The target is a Cupin 2 conserved barrel domain protein from Novosphingobium sp. PP1Y.

Target sequence: MFLLALGGLSASSCLSAETLVPPKERTGLSNSVIAAVDLPKDFDMSKDRELRMRKITLAPGGGLPMHGHLERPSVAYILSGALIEFRDDGSEPRTLTAGQAYRAFESGHALLNTGSEPAVFIEVDLPTVR

Starting antibody Fv, numbered sequentially along each chain: VH: QVQLQQPGAELVKPGASVKLSCKASGYDFTRGHMNWVKQRPGQGLEWIGNIYTKSGYANYNEKFKRKATLTVDTSSSTAYMQLSSLTSDDSAVYYCVRFFYSADDLAYWGQGTLVTVSA VL: DIVMTQAAPSVSVTPGESVSISCRSSKSLDDMGDYDLLYWFLQRPGQSPQLLIYRADDRASGVPDRFSGSGSGTAFTLRISRVEAEDVGVYYCLQLLTYPLTFGAGTKLELK

Every structure and every effect on binding described here is a computed prediction, not a measurement.

## Trial 1: heavy H33N and light D58T

Heavy His33 hydrogen-bonds to the side chain and backbone of target Asp88 and rests against Ser107, while light Asp58 forms a salt bridge with target Arg130. With Asn and Thr in their places, predicted binding is far weaker. No reliable complex emerges. Losing the ring, the charge or both could be responsible.

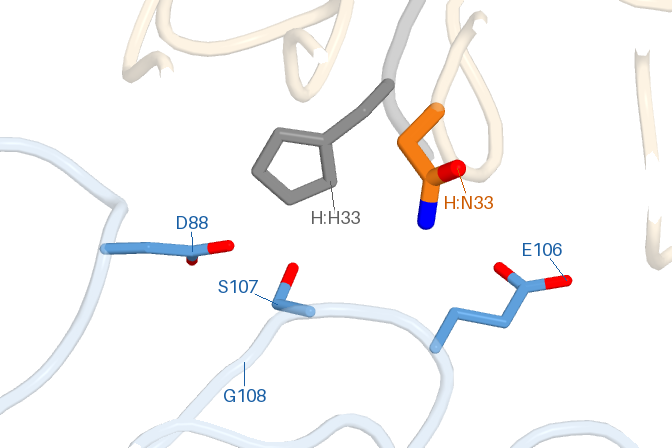
Heavy H33N near target Asp88 and Ser107, with the old side chain gray, the new one orange and target residues blue. In every panel, a dashed line is a polar contact in that particular model; the description keeps to bonds found in a majority of the models.

## Trial 2: heavy Y57R

Heavy Tyr57 lies along target Asp88, Asp89 and Gly90. Replacing it with Arg leaves predicted binding about the same, and the starting design remains the current lead. Arg still touches Asp88 and Gly90 and hydrogen-bonds to the Gly90 backbone, while neighboring hydrogen bonds rearrange. It forms no salt bridge, which may be why a positive charge gains nothing beside this acidic loop.

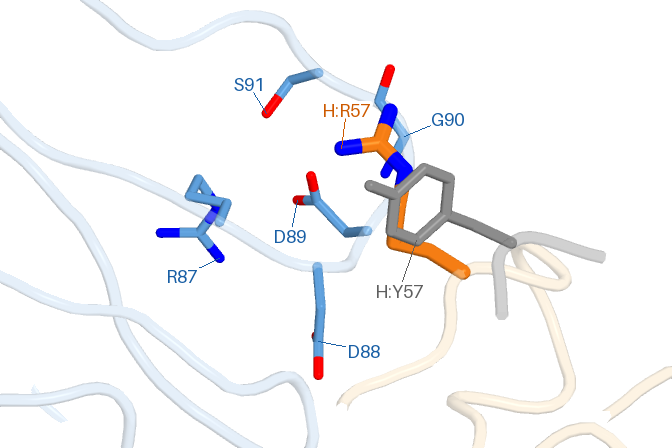
Heavy Y57R beside target Asp88, Asp89 and Gly90.

## Trial 3: heavy S102D

Heavy Ser102 only grazes target Asp44. The Asp variant is a much poorer predicted binder, with no dependable placement on the target. Repulsion is the likely cause, since the replacement brings a carboxylate toward an already acidic surface.

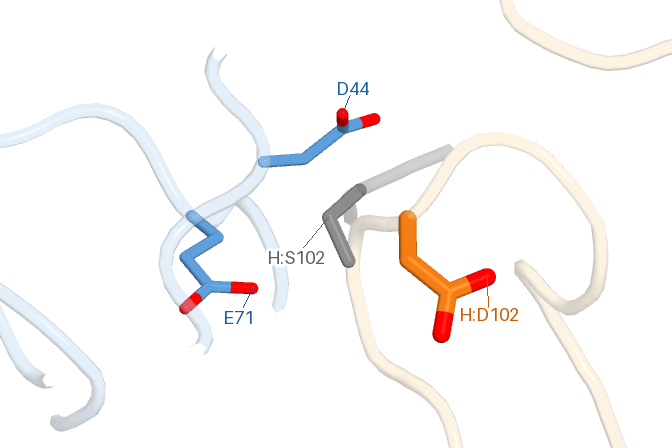
Heavy S102D with target Asp44 and Glu71.

## Trial 4: heavy N59S and light Y35F

Heavy Asn59 touches target Asp88 and hydrogen-bonds to its backbone. Light Tyr35 hydrogen-bonds to target Thr128 and leans against Arg130. Together these replacements make predicted binding far weaker, and the arrangement of the complex becomes uncertain. Ser has a shorter reach and Phe lacks a hydroxyl, so either may forfeit hydrogen bonding.

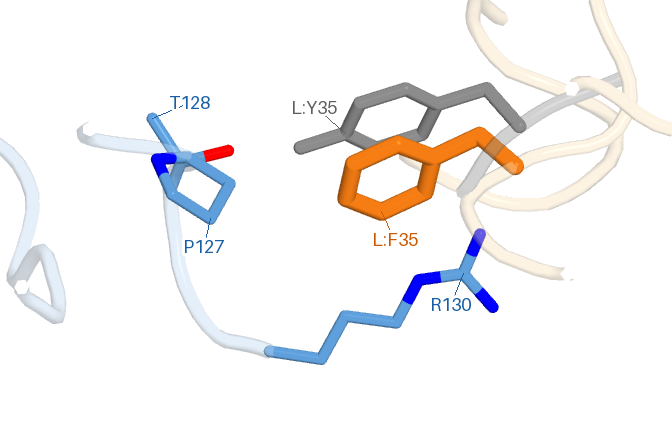
Light Y35F near target Thr128 and Arg130.

## Trial 5: heavy Y101F and light D34E

Heavy Tyr101 rests on target Leu70 and Glu71. Light Asp34 forms salt bridges with target Arg52, Arg54 and Arg72, close to the like charge of Asp125. Predicted binding is essentially unchanged, and the pair is not kept. Phe101 preserves the ring contacts and adds a backbone hydrogen bond to Glu71, suggesting that the hydroxyl is dispensable in this arrangement. Glu34 pairs only with Arg52 but avoids Asp125, so gains and losses may cancel.

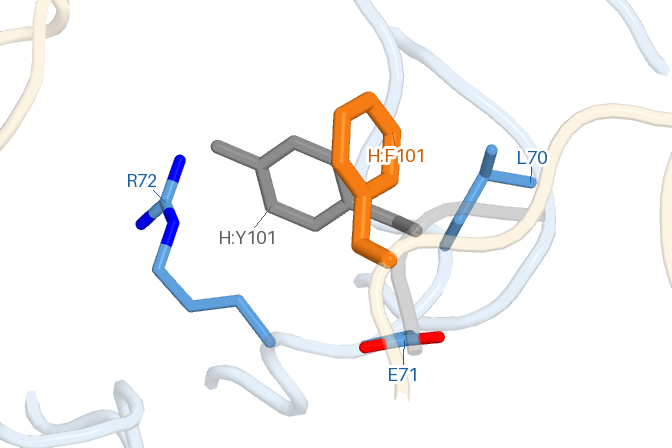
Heavy Y101F against target Leu70 and Glu71.

## Trial 6: heavy H33Y

Tyr replaces heavy His33, the partner of target Asp88 and Ser107. The variant is about as good a predicted binder as the current lead, which stays. Tyr keeps the Asp88 hydrogen bonds and the Ser107 contact and reaches the backbone of target Gly108, while light Tyr99 loses touch with target Met66. Another ring bearing a hydrogen-bond donor appears able to do the same job.

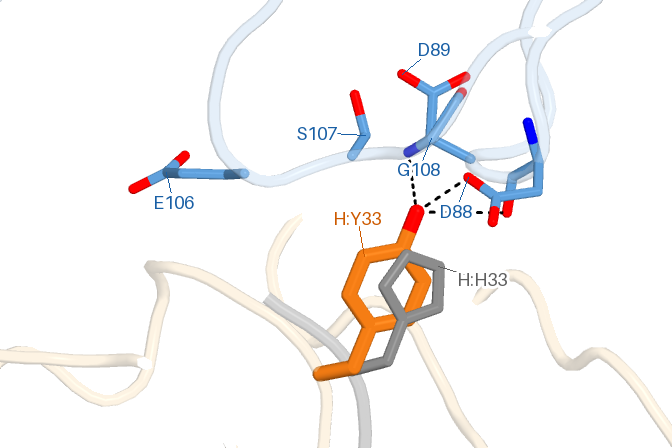
Heavy H33Y among target Asp88, Ser107 and Gly108.

## Trial 7: heavy Y52I and light D34S

Heavy Tyr52 covers target Asp89 and Ser107, and light Asp34 faces target Arg52, Arg54 and Arg72. With Ile and Ser substituted, predicted binding is much weaker and no convincing complex forms. Unlike Glu, Ser cannot offer a negative charge to the arginine cluster. That is a plausible explanation, although the branched Ile may also fit badly.

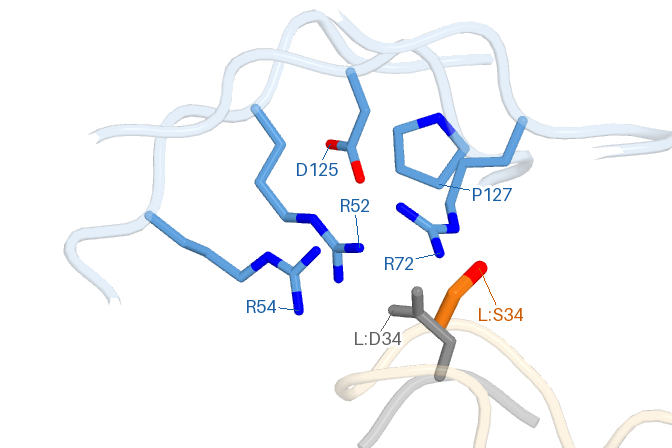
Light D34S facing target Arg52, Arg54 and Arg72.

## Trial 8: heavy H33R and F100I

Heavy His33 bonds to target Asp88, whereas heavy Phe100 just brushes target Glu71. The double replacement gives a far poorer predicted binder, whose position on the target is unresolved. Arg might seem a natural partner for Asp88, but it may be a poor substitute for the ring that His and Tyr provide. Removing the Phe ring could equally disturb the shape of CDR-H3.

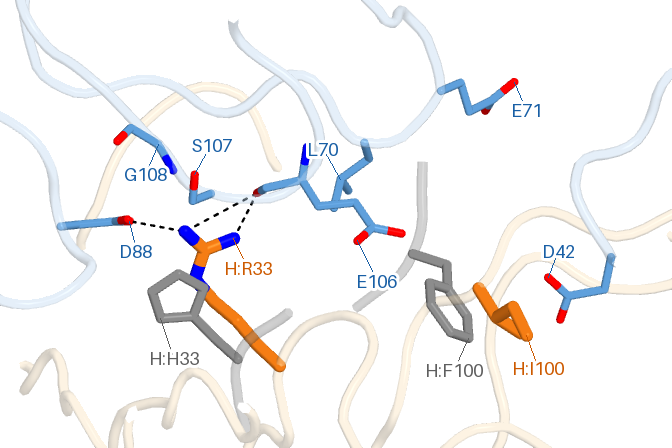
Heavy H33R and F100I with target Asp88, Ser107, Leu70 and Glu71.

## Trial 9: heavy Y101K and light Y99W

Heavy Tyr101 contacts target Leu70 and Glu71. Light Tyr99 lies against target Met66 and Asp88 and hydrogen-bonds to the latter. Predicted binding is far weaker with Lys and Trp, and the model offers no trustworthy arrangement. Lys gives up the flat surface shared by Tyr and Phe, while Trp adds bulk and removes a hydroxyl. Their effects cannot be separated.

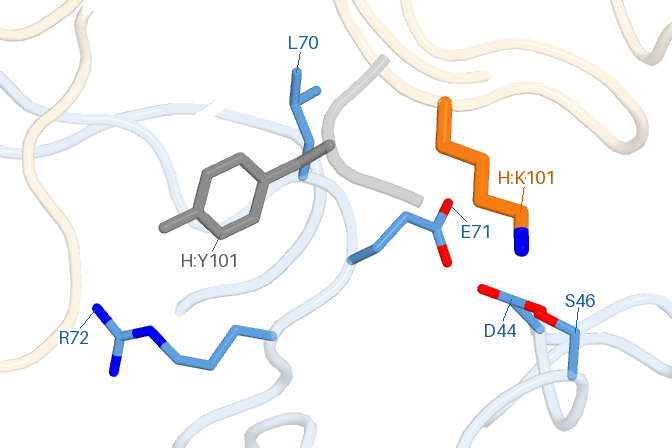
Heavy Y101K, laid onto the earlier design's pose, near target Leu70 and Glu71.

## Trial 10: light L97I

Light Leu97 makes only glancing contact with target Met66 and His67. Its isomer Ile makes no appreciable difference to predicted binding and is not adopted. The contact stays marginal, and heavy Ala103 slips away from target Asp44. Moving the branch point apparently brings no useful surface within reach.

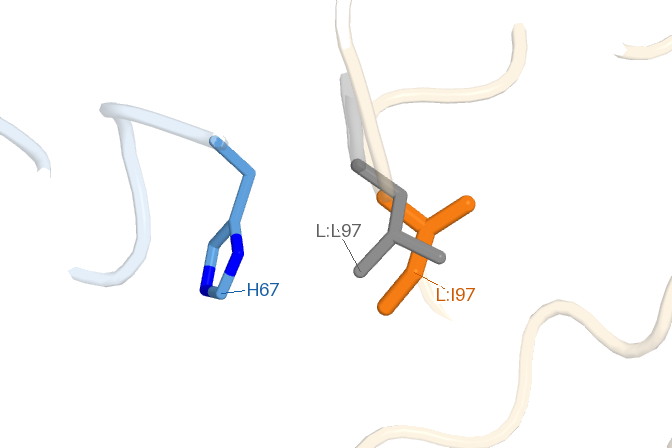
Light L97I near target His67.

## Trial 11: heavy D104R

Heavy Asp104, in CDR-H3, has no consistent contact with the target. With Arg here, predicted binding is stronger, and this design becomes the current lead. Arg104 only skims target Asp44, while heavy Tyr101 loses contact with target Glu71 and light Met32 with target Ile56. Direct contacts therefore do not explain the gain. More likely, reversing the charge makes the loop a better match for target Asp42 and Asp44.

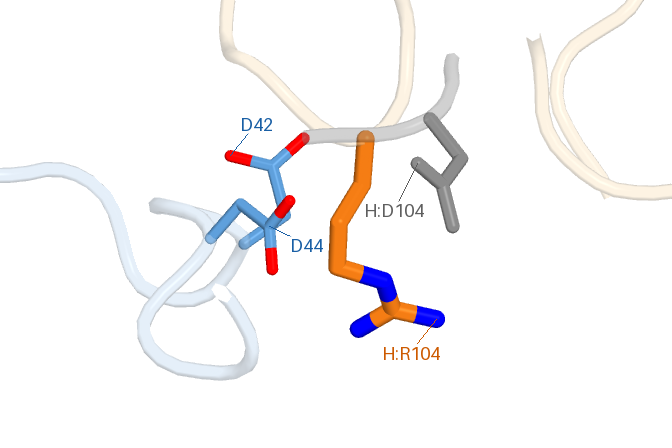
Heavy D104R near target Asp42 and Asp44, with the old binder laid onto the new pose.

## Trial 12: heavy R31I

In the current lead, heavy Arg31 forms a salt bridge with target Glu106, touches Pro40 and hydrogen-bonds to the Asp38 backbone. The Ile variant is a poorer predicted binder. Only a faint contact with Glu106 survives, probably because a short hydrocarbon side chain supplies neither the reach nor the charge of Arg.

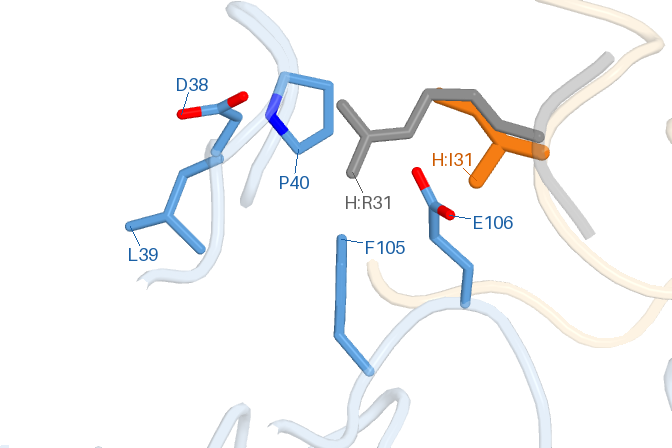
Heavy R31I with target Asp38, Pro40 and Glu106.

## Trial 13: heavy Y52A and light T98S

Heavy Tyr52 sits against target Asp89 and Ser107, and light Thr98 against target Pro65. Shrinking both leaves predicted binding roughly level, so the current lead stands. Ala52 still meets Asp89, and Ser98 lightly touches Pro65 and Met66. The Tyr ring thus seems dispensable, which casts more suspicion on light D34S in trial 7 without clearing heavy Y52I.

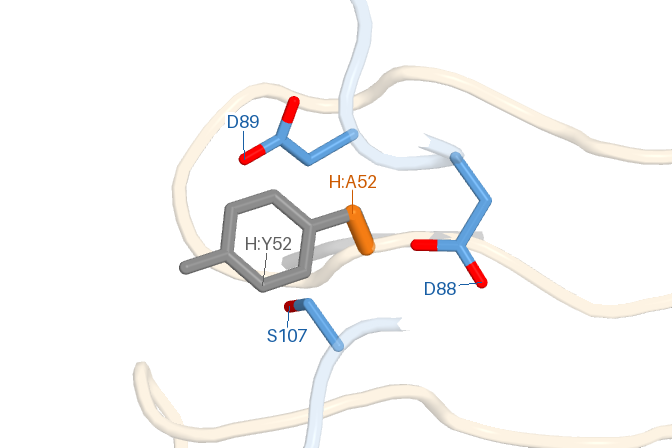
Heavy Y52A near target Asp89 and Ser107.

## Trial 14: heavy S102A and light L97F

Heavy Ser102 now touches target Asp42 and hydrogen-bonds to its backbone, while light Leu97 remains at the fringe of target Met66 and His67. With Ala and Phe, predicted binding is far stronger, and both replacements enter the current lead alongside heavy D104R.

Ala102 makes a backbone-to-backbone hydrogen bond with target Asp44, and Phe97 settles against target Pro65. Heavy Phe100, Tyr101 and Ala103 gain contacts with target Glu71, Asp42 and Phe105, respectively, although light Asp34 loses its salt bridge to target Arg72. A small, uncharged residue may let CDR-H3 seat more closely, and aromatic rings stack well on proline, but neither replacement can be credited alone.

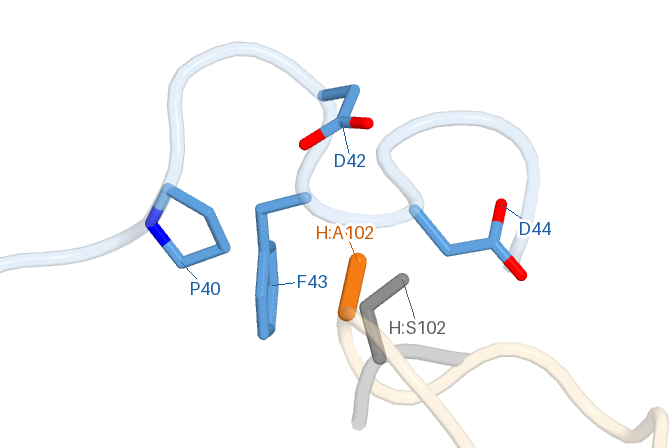
Heavy S102A beside target Asp42, Phe43 and Asp44.

## Trial 15: heavy F100M and light F97H

Heavy Phe100 now rests on target Leu70 and Glu71, and light Phe97 on target Pro65. This variant is a much poorer predicted binder. Met100 only brushes target Asp42 and Leu70, and His97 hovers near Pro65, Met66 and His67. Heavy Tyr101 shifts from target Asp42 to Phe105 and Glu106. A flexible chain and a smaller polar ring probably reproduce the Phe surfaces badly, though their shares of the loss are unknown.

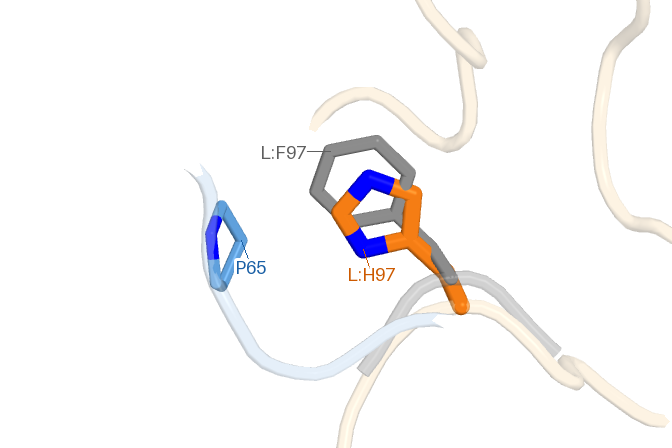
Light F97H near target Pro65.

## Trial 16: heavy R31G and light D31E

Heavy Arg31 engages target Asp38, Pro40 and Glu106, and light Asp31 pairs with target Arg72. Predicted binding is far weaker after these replacements. Light Glu31 keeps its salt bridge, but heavy Gly31 scarcely reaches Glu106, and heavy Phe100 parts from target Leu70 and Glu71. Given trial 12, the missing Arg is the likelier cause, though the longer Glu may contribute.

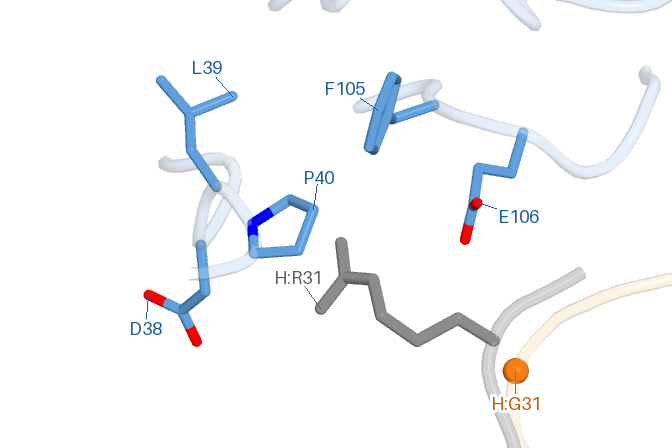
Heavy R31G with target Asp38, Pro40 and Glu106.

## Trial 17: heavy Y57M and light Y54D

Heavy Tyr57 spans target Asp88 to Gly90, and the framework residue light Tyr54 grazes target Lys47 and Glu71. The result is a far poorer predicted binder. Met57 retains the same partners. Light Asp54 and Asp58 form salt bridges with target Lys47, but heavy Asp105 loses its own, and heavy Ala103 leaves target Glu71 and Phe105. The new ion pairs may come at the expense of a well-seated CDR-H3, although an effect of Met cannot be excluded.

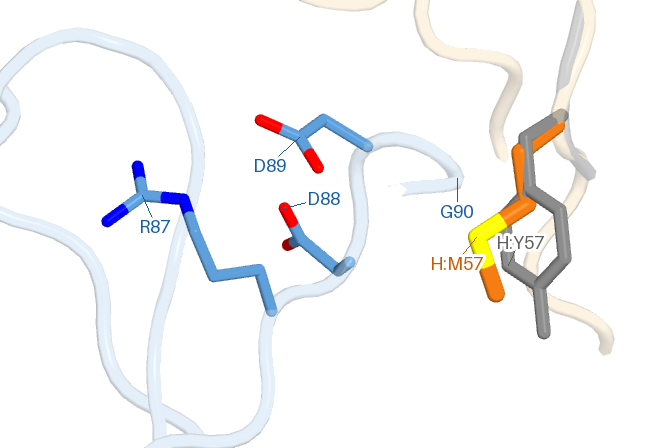
Heavy Y57M along target Asp88, Asp89 and Gly90.

## What the target favors

The best design is that of trial 14, carrying heavy S102A, heavy D104R and light L97F. It is a far better predicted binder than the start, and its interface is modelled with confidence.

Final sequence: VH: QVQLQQPGAELVKPGASVKLSCKASGYDFTRGHMNWVKQRPGQGLEWIGNIYTKSGYANYNEKFKRKATLTVDTSSSTAYMQLSSLTSDDSAVYYCVRFFYAARDLAYWGQGTLVTVSA VL: DIVMTQAAPSVSVTPGESVSISCRSSKSLDDMGDYDLLYWFLQRPGQSPQLLIYRADDRASGVPDRFSGSGSGTAFTLRISRVEAEDVGVYYCLQLFTYPLTFGAGTKLELK

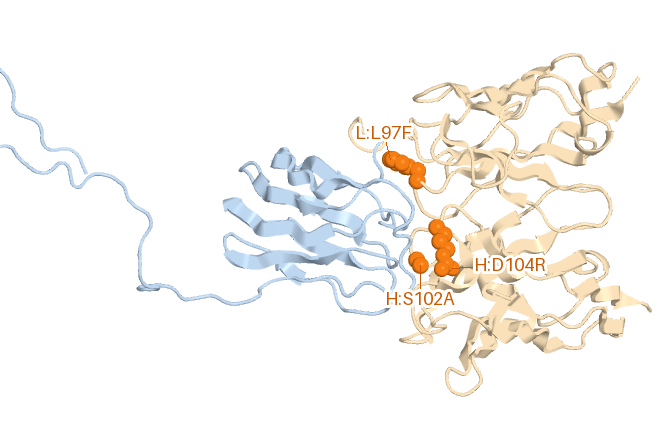
The final complex, with the target pale blue, the binder pale orange and side chains that differ from the start as orange spheres.

The predictions favor matching charge patch by patch. On the acidic side, heavy Arg31 pairs with target Glu106, and heavy Arg104 pairs with target Asp42 in the final model, with a small, neutral residue at heavy 102. On the basic side, light Asp31 and Asp34 meet target Arg72, Arg52 and Arg54, light Asp57 and Asp58 meet target Arg130, and heavy Asp105 meets target Lys47.

Elsewhere they favor rings: Phe at heavy 100 against target Leu70 and Glu71, an aromatic residue at heavy 101, and Phe at light 97 against target Pro65. Target Asp88 takes hydrogen bonds from His or Tyr at heavy 33, heavy Asn59 and light Tyr99. Several of these preferences rest on paired replacements and remain tentative. Heavy 52 tolerates Ala, and heavy 57 tolerates Arg.

The predictions argue against negative charge at heavy 102 or 104, against removing heavy Arg31, and, less firmly, against neutralizing light Asp34 or adding a salt bridge that unsettles CDR-H3.